Side-chain swaps in a nanobody against aspartate 1-decarboxylase

An arginine on a strand stands out at this site on bacterial aspartate 1-decarboxylase, a positive charge on a surface made largely of acidic and hydrophobic residues. The binder is a nanobody, and each chain is numbered sequentially, without an antibody scheme. All structures and binding effects here are computed, not measured.

Target sequence: MERIMFRAKIHRATVTQADLDYVGSVTIDQDLLDAADILVNERVDIYNITNGNRLSTYALSGPRGSGVIGINGAAAHLVQPGDLVIIAAYGNFSEEEARTLEPRVVLVDAQNRILDLQPA

Starting nanobody: QVQLVETGGGLVQPGGSLRLSCTASGFIFIIRDMRWVRQAPGKGLEWLSGIDPFGRTTTYADSVKGRFTISRDNAKNTLYLQMNSLQPDDTAVYFCAAGPSGYGVRLEDLSVVDYWGQGTQVTVSS

Predicted starting complex, target first:
């Protein structure tokens, strides 16, 4: 049996942009993508801590060190700049892989700079 | 500016020990897989050891297993290689290397390395 497992998150990141006129996606500082092992075009779930909204979208790369978290397209109705979010990634794992999986937690400061990378 | 600076090389007698250090700056050390690689005179690159960001997964080439120990100190942005029971065949330039970490990324895979150090010479001779 394959299991859908939480594998990584960027925890309590601050939304920096919300643009209704752009193609739907989330633009994420490439340093954050690297830390969480999230590829460009990979599905991510966004949990808005500030207002409780949840959405699914795909990741695009933003400039390294920029701290950008840009929610674009129709999803921009669900977030505002300054909101705190969790950006989560899931994967399909075999039973053996799932039992040995060590999910990644990326901790960030208020400017979305990486503070720490922790096993979940 | 990215820098990986190796120190601790030198001349040592057979059977001796050395500890290499590699200090990182200009990139986020704590999210990287780190590696030690050497190049003997007139030879290609030889991967020796790798370590994940957490310091929990370590791997070694058969040629150094049991003699070399990789470790890292994320608070100091520093990678280490403890080398024991050195032999003349260990004579080489030793490099540290940094690359992405992720599911399915193999520590021995040098094709994914982003950053290389300048290297430090280790000479094992009577």
């Amino acid at each position: 049996m394959e299991r859908i497992m939480f594998r990584a998150k960027i925890h309590r990141a601050t939304v920096t942009q919300a643009d209704l006129d752009y193609v739907g996606s989330v633009t994420i500082d490439q340093d954050l993508l690297d830390a969480a092992d999230i590829l460009v075009n990979e599905r991510v779930d966004i949990y808005n801590i500030t207002n409780g909204n949840r959405l699914s979208t795909y990741a695009l790369s933003g400039p390294r060190g920029s701290g950008v978290i840009g929610i674009n397209g129709a999803a921009a109705h669900l977030v505002q700049p300054g909101d705190l979010v969790i950006i989560a990634a899931y994967g399909n794992f075999s039973e053996e892989e799932a039992r040995t999986l060590e999910p990644r937690v990326v901790l960030v400061d208020a400017q979305n700079r990486i503070l720490d990378l922790q096993p979940a | 500016q990215v820098q990986l600076v190796e120190t601790g090389g030198g001349l040592v007698q057979p059977g001796g020990s050395l500890r290499l250090s590699c200090t990182a700056s200009g990139f986020i050390f704590i999210i990287r897989d780190m590696r030690w690689v050497r190049q003997a005179p007139g030879k290609g690159l030889e991967w020796l050891s790798g370590i994940d960001p957490f310091g929990r997964t370590t791997t070694y080439a058969d040629s150094v297993k049991g003699r070399f120990t990789i470790s890292r100190d994320n608070a100091k942005n520093t990678l280490y290689l403890q080398m024991n029971s050195l032999q003349p065949d260990d004579t080489a330039v030793y490099f540290c290397a940094a690359g992405p970490s992720g599911y399915g990324v193999r520590l021995e895979d040098l094709s994914v390395v982003d950053y290389w150090g300048q290297g430090t010479q280790v000479t094992v001779s009577s």

Each trial alters the nanobody's binding loops (CDR1, CDR2 and CDR3) and is compared with the current lead, the best design up to that point.

Problem: Does swapping isoleucine 28 to threonine and isoleucine 30 to arginine, both in CDR1, improve predicted binding?

Solution: No, it is a large predicted regression. In the current lead, these isoleucines rest against target Asp31 and Asp116, respectively. The variant cannot be placed reliably on the target, and this trial alone cannot divide the blame.

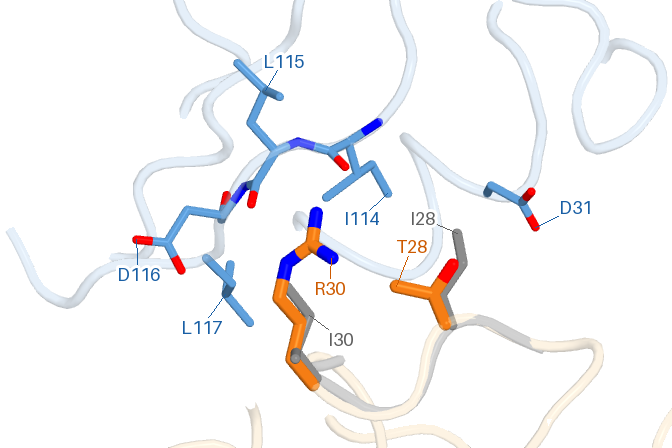
Isoleucine 28 to threonine and isoleucine 30 to arginine, overlaid on the earlier pose near target Asp31 and Asp116, with old side chains gray, new ones orange and target residues blue. These views use one predicted model apiece and draw its polar contacts as dashes; a bond that most other predictions lack is treated as absent in the text.

Problem: Does isoleucine 30 to arginine alone leave modelled binding better or worse?

Solution: Worse. Arginine might seem a natural partner for target Asp116, but no dependable pose emerges to show a salt bridge. The position may prefer isoleucine's compact hydrocarbon surface.

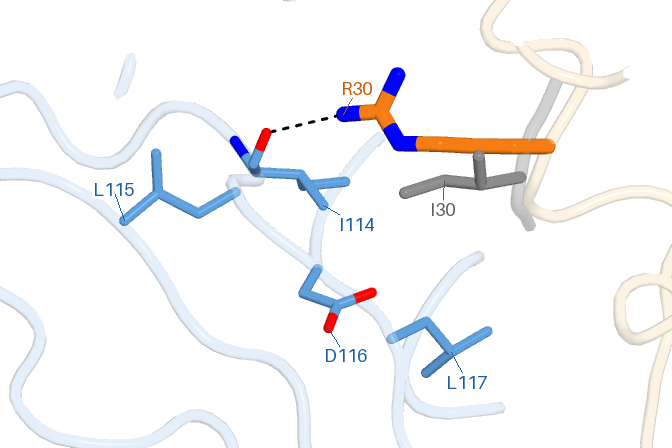
Isoleucine 30 to arginine, beside target Ile114 through Leu117.

Problem: What is the net effect on computed binding of proline 53 to valine in CDR2 together with glycine 102 to histidine in CDR3?

Solution: A net gain. Binder Pro53 only grazes target Leu117, whereas valine settles against it. Binder Gly102 brushes target Asp37 and Arg104, whereas histidine lies against Asp37 and hydrogen-bonds to it. Matching hydrocarbon to a leucine and a polar ring to a carboxylate apparently outweighs binder Ile31 losing touch with Leu117. Either swap or both could be responsible, and both are carried forward.

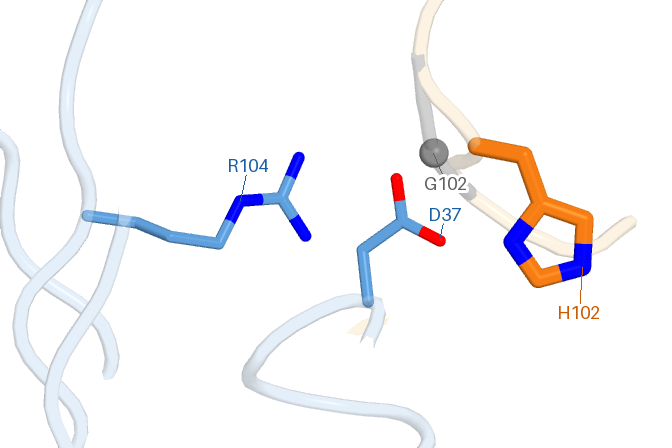
Glycine 102 to histidine, with target Asp37 and Arg104.

Problem: Does serine 101 to glutamine, in CDR3, make the modelled complex less stable?

Solution: Yes, it is predicted to be far less stable. Binder Ser101 hydrogen-bonds to target Arg104 through both backbone and side chain, while the variant's placement is uncertain. Glutamine can also form hydrogen bonds, but is probably too long to keep this geometry.

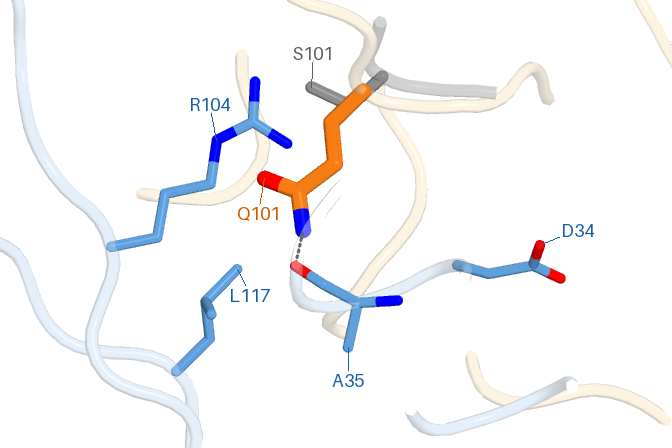
Serine 101 to glutamine, near target Asp34, Ala35 and Arg104.

Problem: Is there any predicted binding penalty from phenylalanine 54 to threonine plus arginine 56 to asparagine, both in CDR2?

Solution: Yes, a heavy one. Binder Phe54 spreads across target Arg104, Leu117, Gln118 and Pro119, while binder Arg56 only skims Glu102 and Pro119. The variant finds no convincing position. Losing the broad ring is the likelier cause, though the swaps are not separated here.

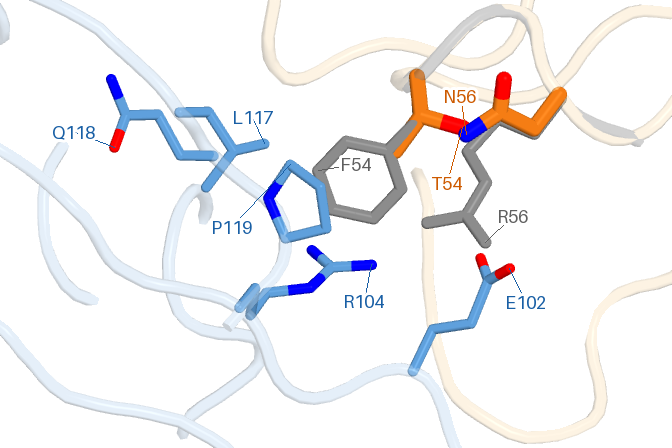
Phenylalanine 54 to threonine and arginine 56 to asparagine, overlaid on the earlier pose near target Glu102 and Leu117 through Pro119.

Problem: Is isoleucine 30 to phenylalanine, combined with serine 101 to arginine, an improvement in expected binding?

Solution: No, a large regression. Binder Phe30 extends the contact from target Asp116 to the whole stretch from Ile114 to Leu117. Binder Arg101, however, gives up serine's hydrogen bonds and presses a positive charge against target Arg104. That plausibly outweighs the added packing, although phenylalanine's own effect is unknown.

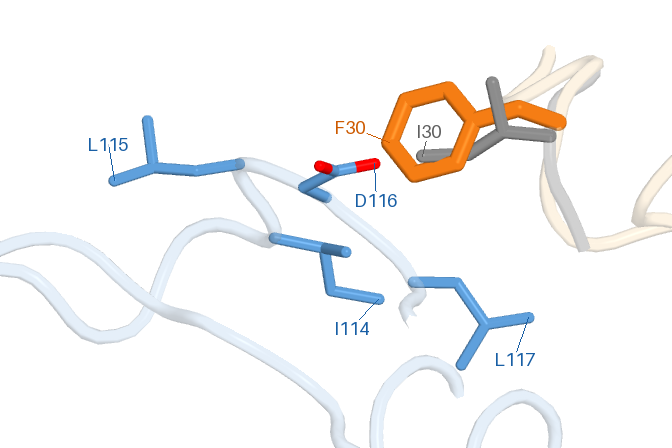
Isoleucine 30 to phenylalanine, beside target Ile114 through Leu117.

Problem: Do valine 53 to glutamine and histidine 102 to glycine leave predicted binding better or worse?

Solution: Far worse. The swaps replace the hydrophobic partner of target Leu117 with a polar amide and remove the ring that bonds to target Asp37. No trustworthy pose results, which fits the idea that at least one of these contacts matters.

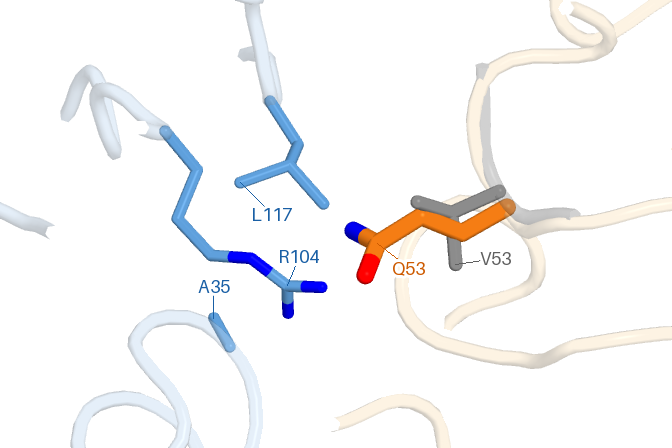
Valine 53 to glutamine, overlaid on the earlier pose near target Ala35, Arg104 and Leu117.

Problem: What is the net effect on modelled binding of phenylalanine 54 to valine?

Solution: A large net loss. The variant has no well-defined placement. Valine is hydrophobic, but probably too small to cover the target surface from Leu117 to Pro119 as the flat ring does, so a greasy side chain alone seems insufficient.

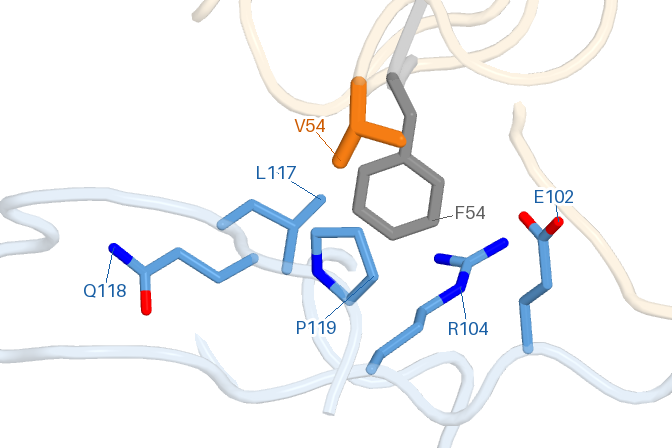
Phenylalanine 54 to valine, with target Arg104 and Leu117 through Pro119.

Problem: Does isoleucine 30 to histidine make the computed association less stable?

Solution: Yes, it does. Isoleucine's contact with target Asp116 gives way to glancing touches on Ile114 and Leu117. Binder Arg32 gains a salt bridge with target Asp34, but that apparently does not repay the looser packing.

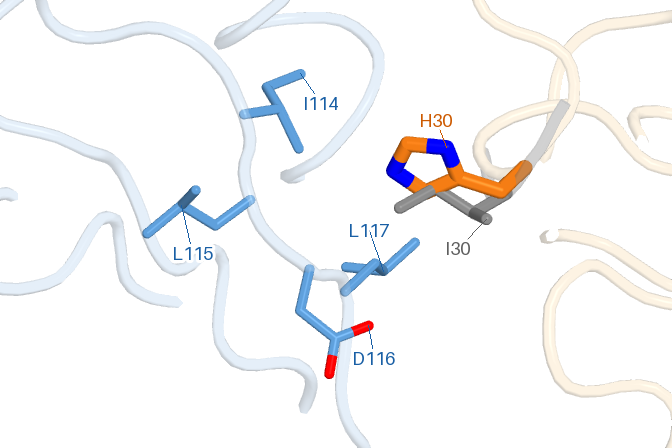
Isoleucine 30 to histidine, beside target Ile114 through Leu117.

Problem: Is there any expected binding penalty from isoleucine 31 to tryptophan in CDR1 with valine 53 to threonine in CDR2?

Solution: Yes, a large one. In the current lead, Ile31 sits against target Ala35 on a helix and Val53 against target Leu117. The variant cannot be positioned with confidence. Tryptophan may be too bulky, or threonine's hydroxyl may suit the leucine poorly, or both.

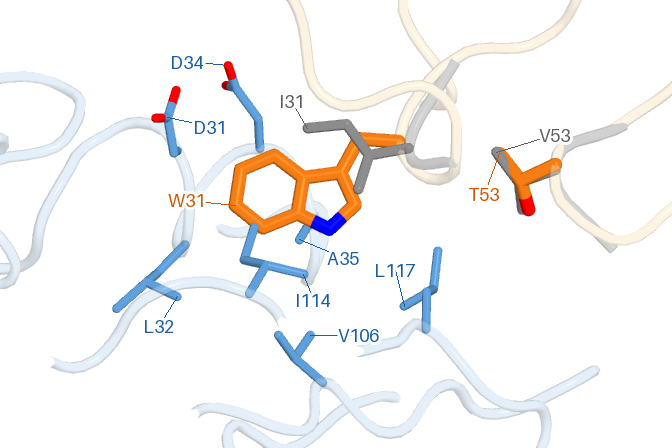
Isoleucine 31 to tryptophan and valine 53 to threonine, overlaid on the earlier pose near target Ala35, Ile114 and Leu117.

Problem: Does phenylalanine 54 to leucine, with tyrosine 103 to threonine in CDR3, improve predicted binding?

Solution: No, it is a large regression. Binder Tyr103 leans on target Phe93, hydrogen-bonds to Glu97 and makes a backbone hydrogen bond to Asp37. With this ring and that of Phe54 both gone, the pose is unresolved. The smaller side chains probably lack the reach, but their separate costs are unknown.

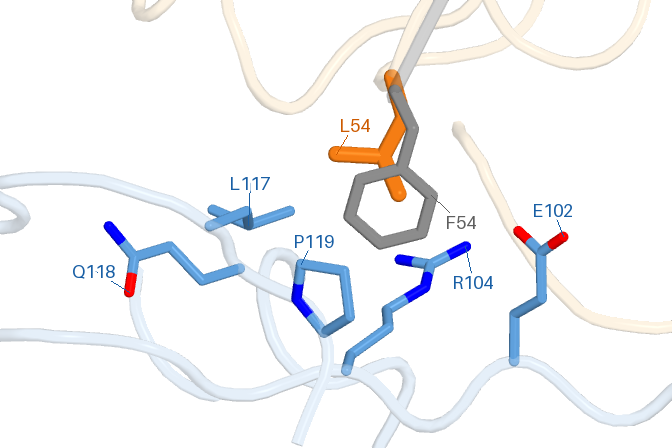
Phenylalanine 54 to leucine, with target Arg104 and Leu117 through Pro119.

Problem: Do phenylalanine 54 to tyrosine and histidine 102 to tyrosine leave computed binding better or worse?

Solution: Neither; it looks about equal. Binder Tyr54 still covers target Leu117, Gln118 and Pro119, though not Arg104. Binder Tyr102 stays against target Asp37 without the hydrogen bond, and binder Asp52 is no longer close to the like-charged target Glu102. Aromatic replacements seem tolerated, although gains and losses could be cancelling. The current lead stays as it is.

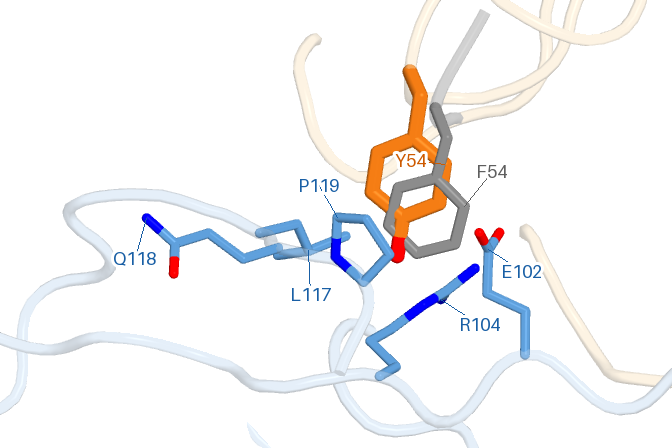
Phenylalanine 54 to tyrosine, with target Glu102, Arg104 and Leu117 through Pro119.

Problem: What is the net effect on predicted binding of isoleucine 28 to threonine alone?

Solution: A net loss. Threonine hydrogen-bonds to target Asp31, where isoleucine simply rests against it. Such a bond competes with water and may be worth less than the hydrocarbon contact it replaces.

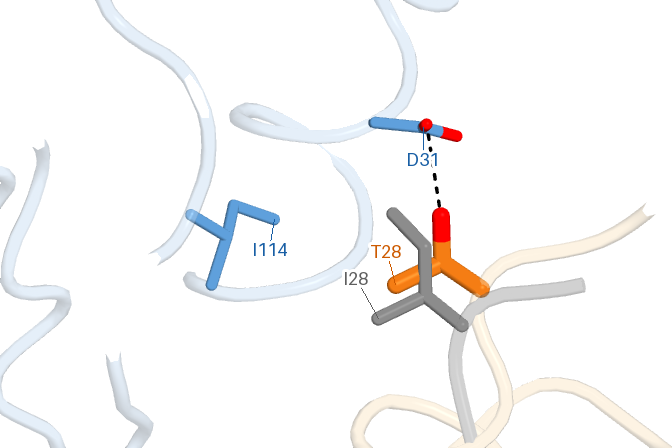
Isoleucine 28 to threonine, with target Asp31 and Ile114.

Problem: Does proline 100 to valine, in CDR3, make the modelled association less stable?

Solution: No, it is predicted to become more stable. Proline makes no lasting contact with the target, while valine nestles against Asp34 on the helix. The added contact may explain the gain, and releasing proline's backbone constraint could also help. This swap joins the current lead.

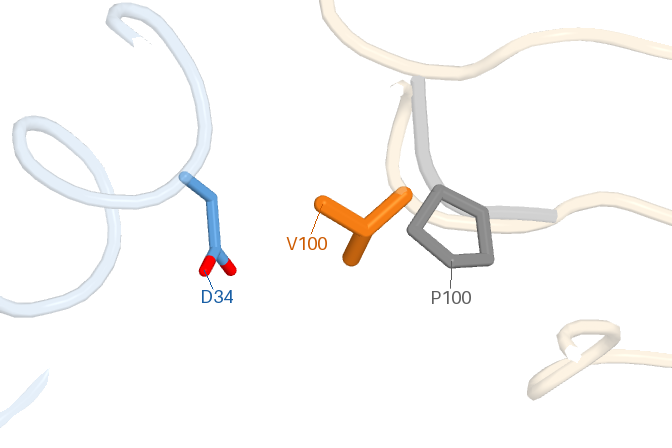
Proline 100 to valine, with target Asp34.

Problem: Is there any computed binding penalty from arginine 32 to leucine, in CDR1?

Solution: Yes, a large one. Binder Arg32 lies near target Arg64, so removing its charge might be expected to help. Leucine, though, finds no consistent partner, and binder Ile31 loses the contact it has with target Ile114 in the current lead. The contacts do not fully explain so large a loss; arginine may support the loop or complement the site's overall acidity.

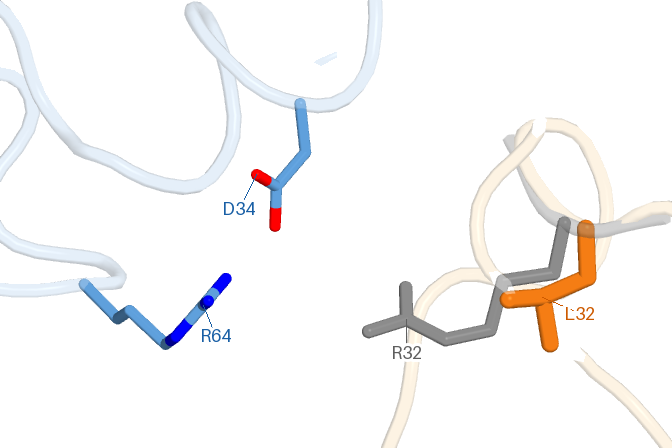
Arginine 32 to leucine, with target Asp34 and Arg64.

Problem: Does phenylalanine 54 to asparagine improve expected binding?

Solution: No, it is a large regression. In the current lead the ring lies across target Glu102, Leu117, Gln118 and Pro119, and asparagine holds on to none of them. Binder Arg56 also loses its salt bridge with target Glu102, and binder Ile31 its contact with target Ile114. This suggests that a large ring here steadies the wider interface.

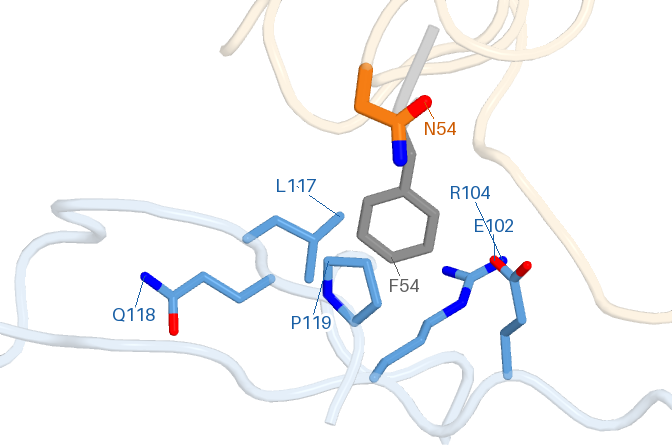
Phenylalanine 54 to asparagine, with target Glu102 and Leu117 through Pro119.

The best design overall carries proline 53 to valine, proline 100 to valine and glycine 102 to histidine. It is predicted to bind far better than the start, with moderate confidence in its modelled interface.

Final nanobody: QVQLVETGGGLVQPGGSLRLSCTASGFIFIIRDMRWVRQAPGKGLEWLSGIDVFGRTTTYADSVKGRFTISRDNAKNTLYLQMNSLQPDDTAVYFCAAGVSHYGVRLEDLSVVDYWGQGTQVTVSS

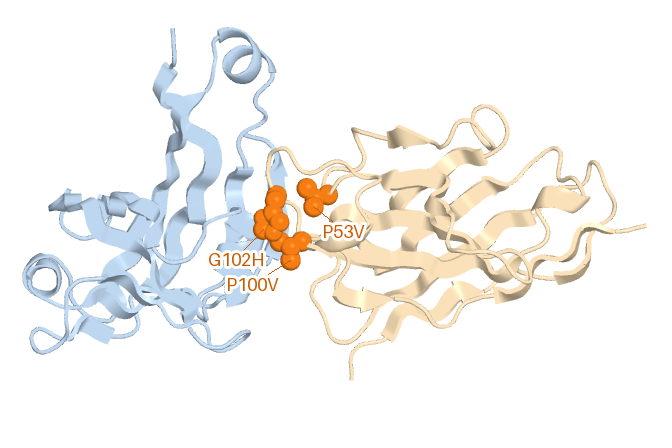
The whole final complex, with the target pale blue, the binder pale orange and the changed side chains Val53, Val100 and His102 as orange spheres.

The predictions favor an aromatic ring at binder position 54 over target Leu117 through Pro119, and a small hydrogen-bonding serine at 101 facing target Arg104. They favor valine at 100 against target Asp34 and, as a pair, valine at 53 against Leu117 and histidine at 102 against Asp37, with tyrosines at 54 and 102 together doing about as well. They also favor keeping binder Ile28, Ile30 and Arg32 and, on the weaker evidence of paired swaps, Ile31 and Tyr103. They argue against shrinking position 54, lengthening 101, or putting polar or charged side chains at 28 and 30 merely because a target aspartate is nearby.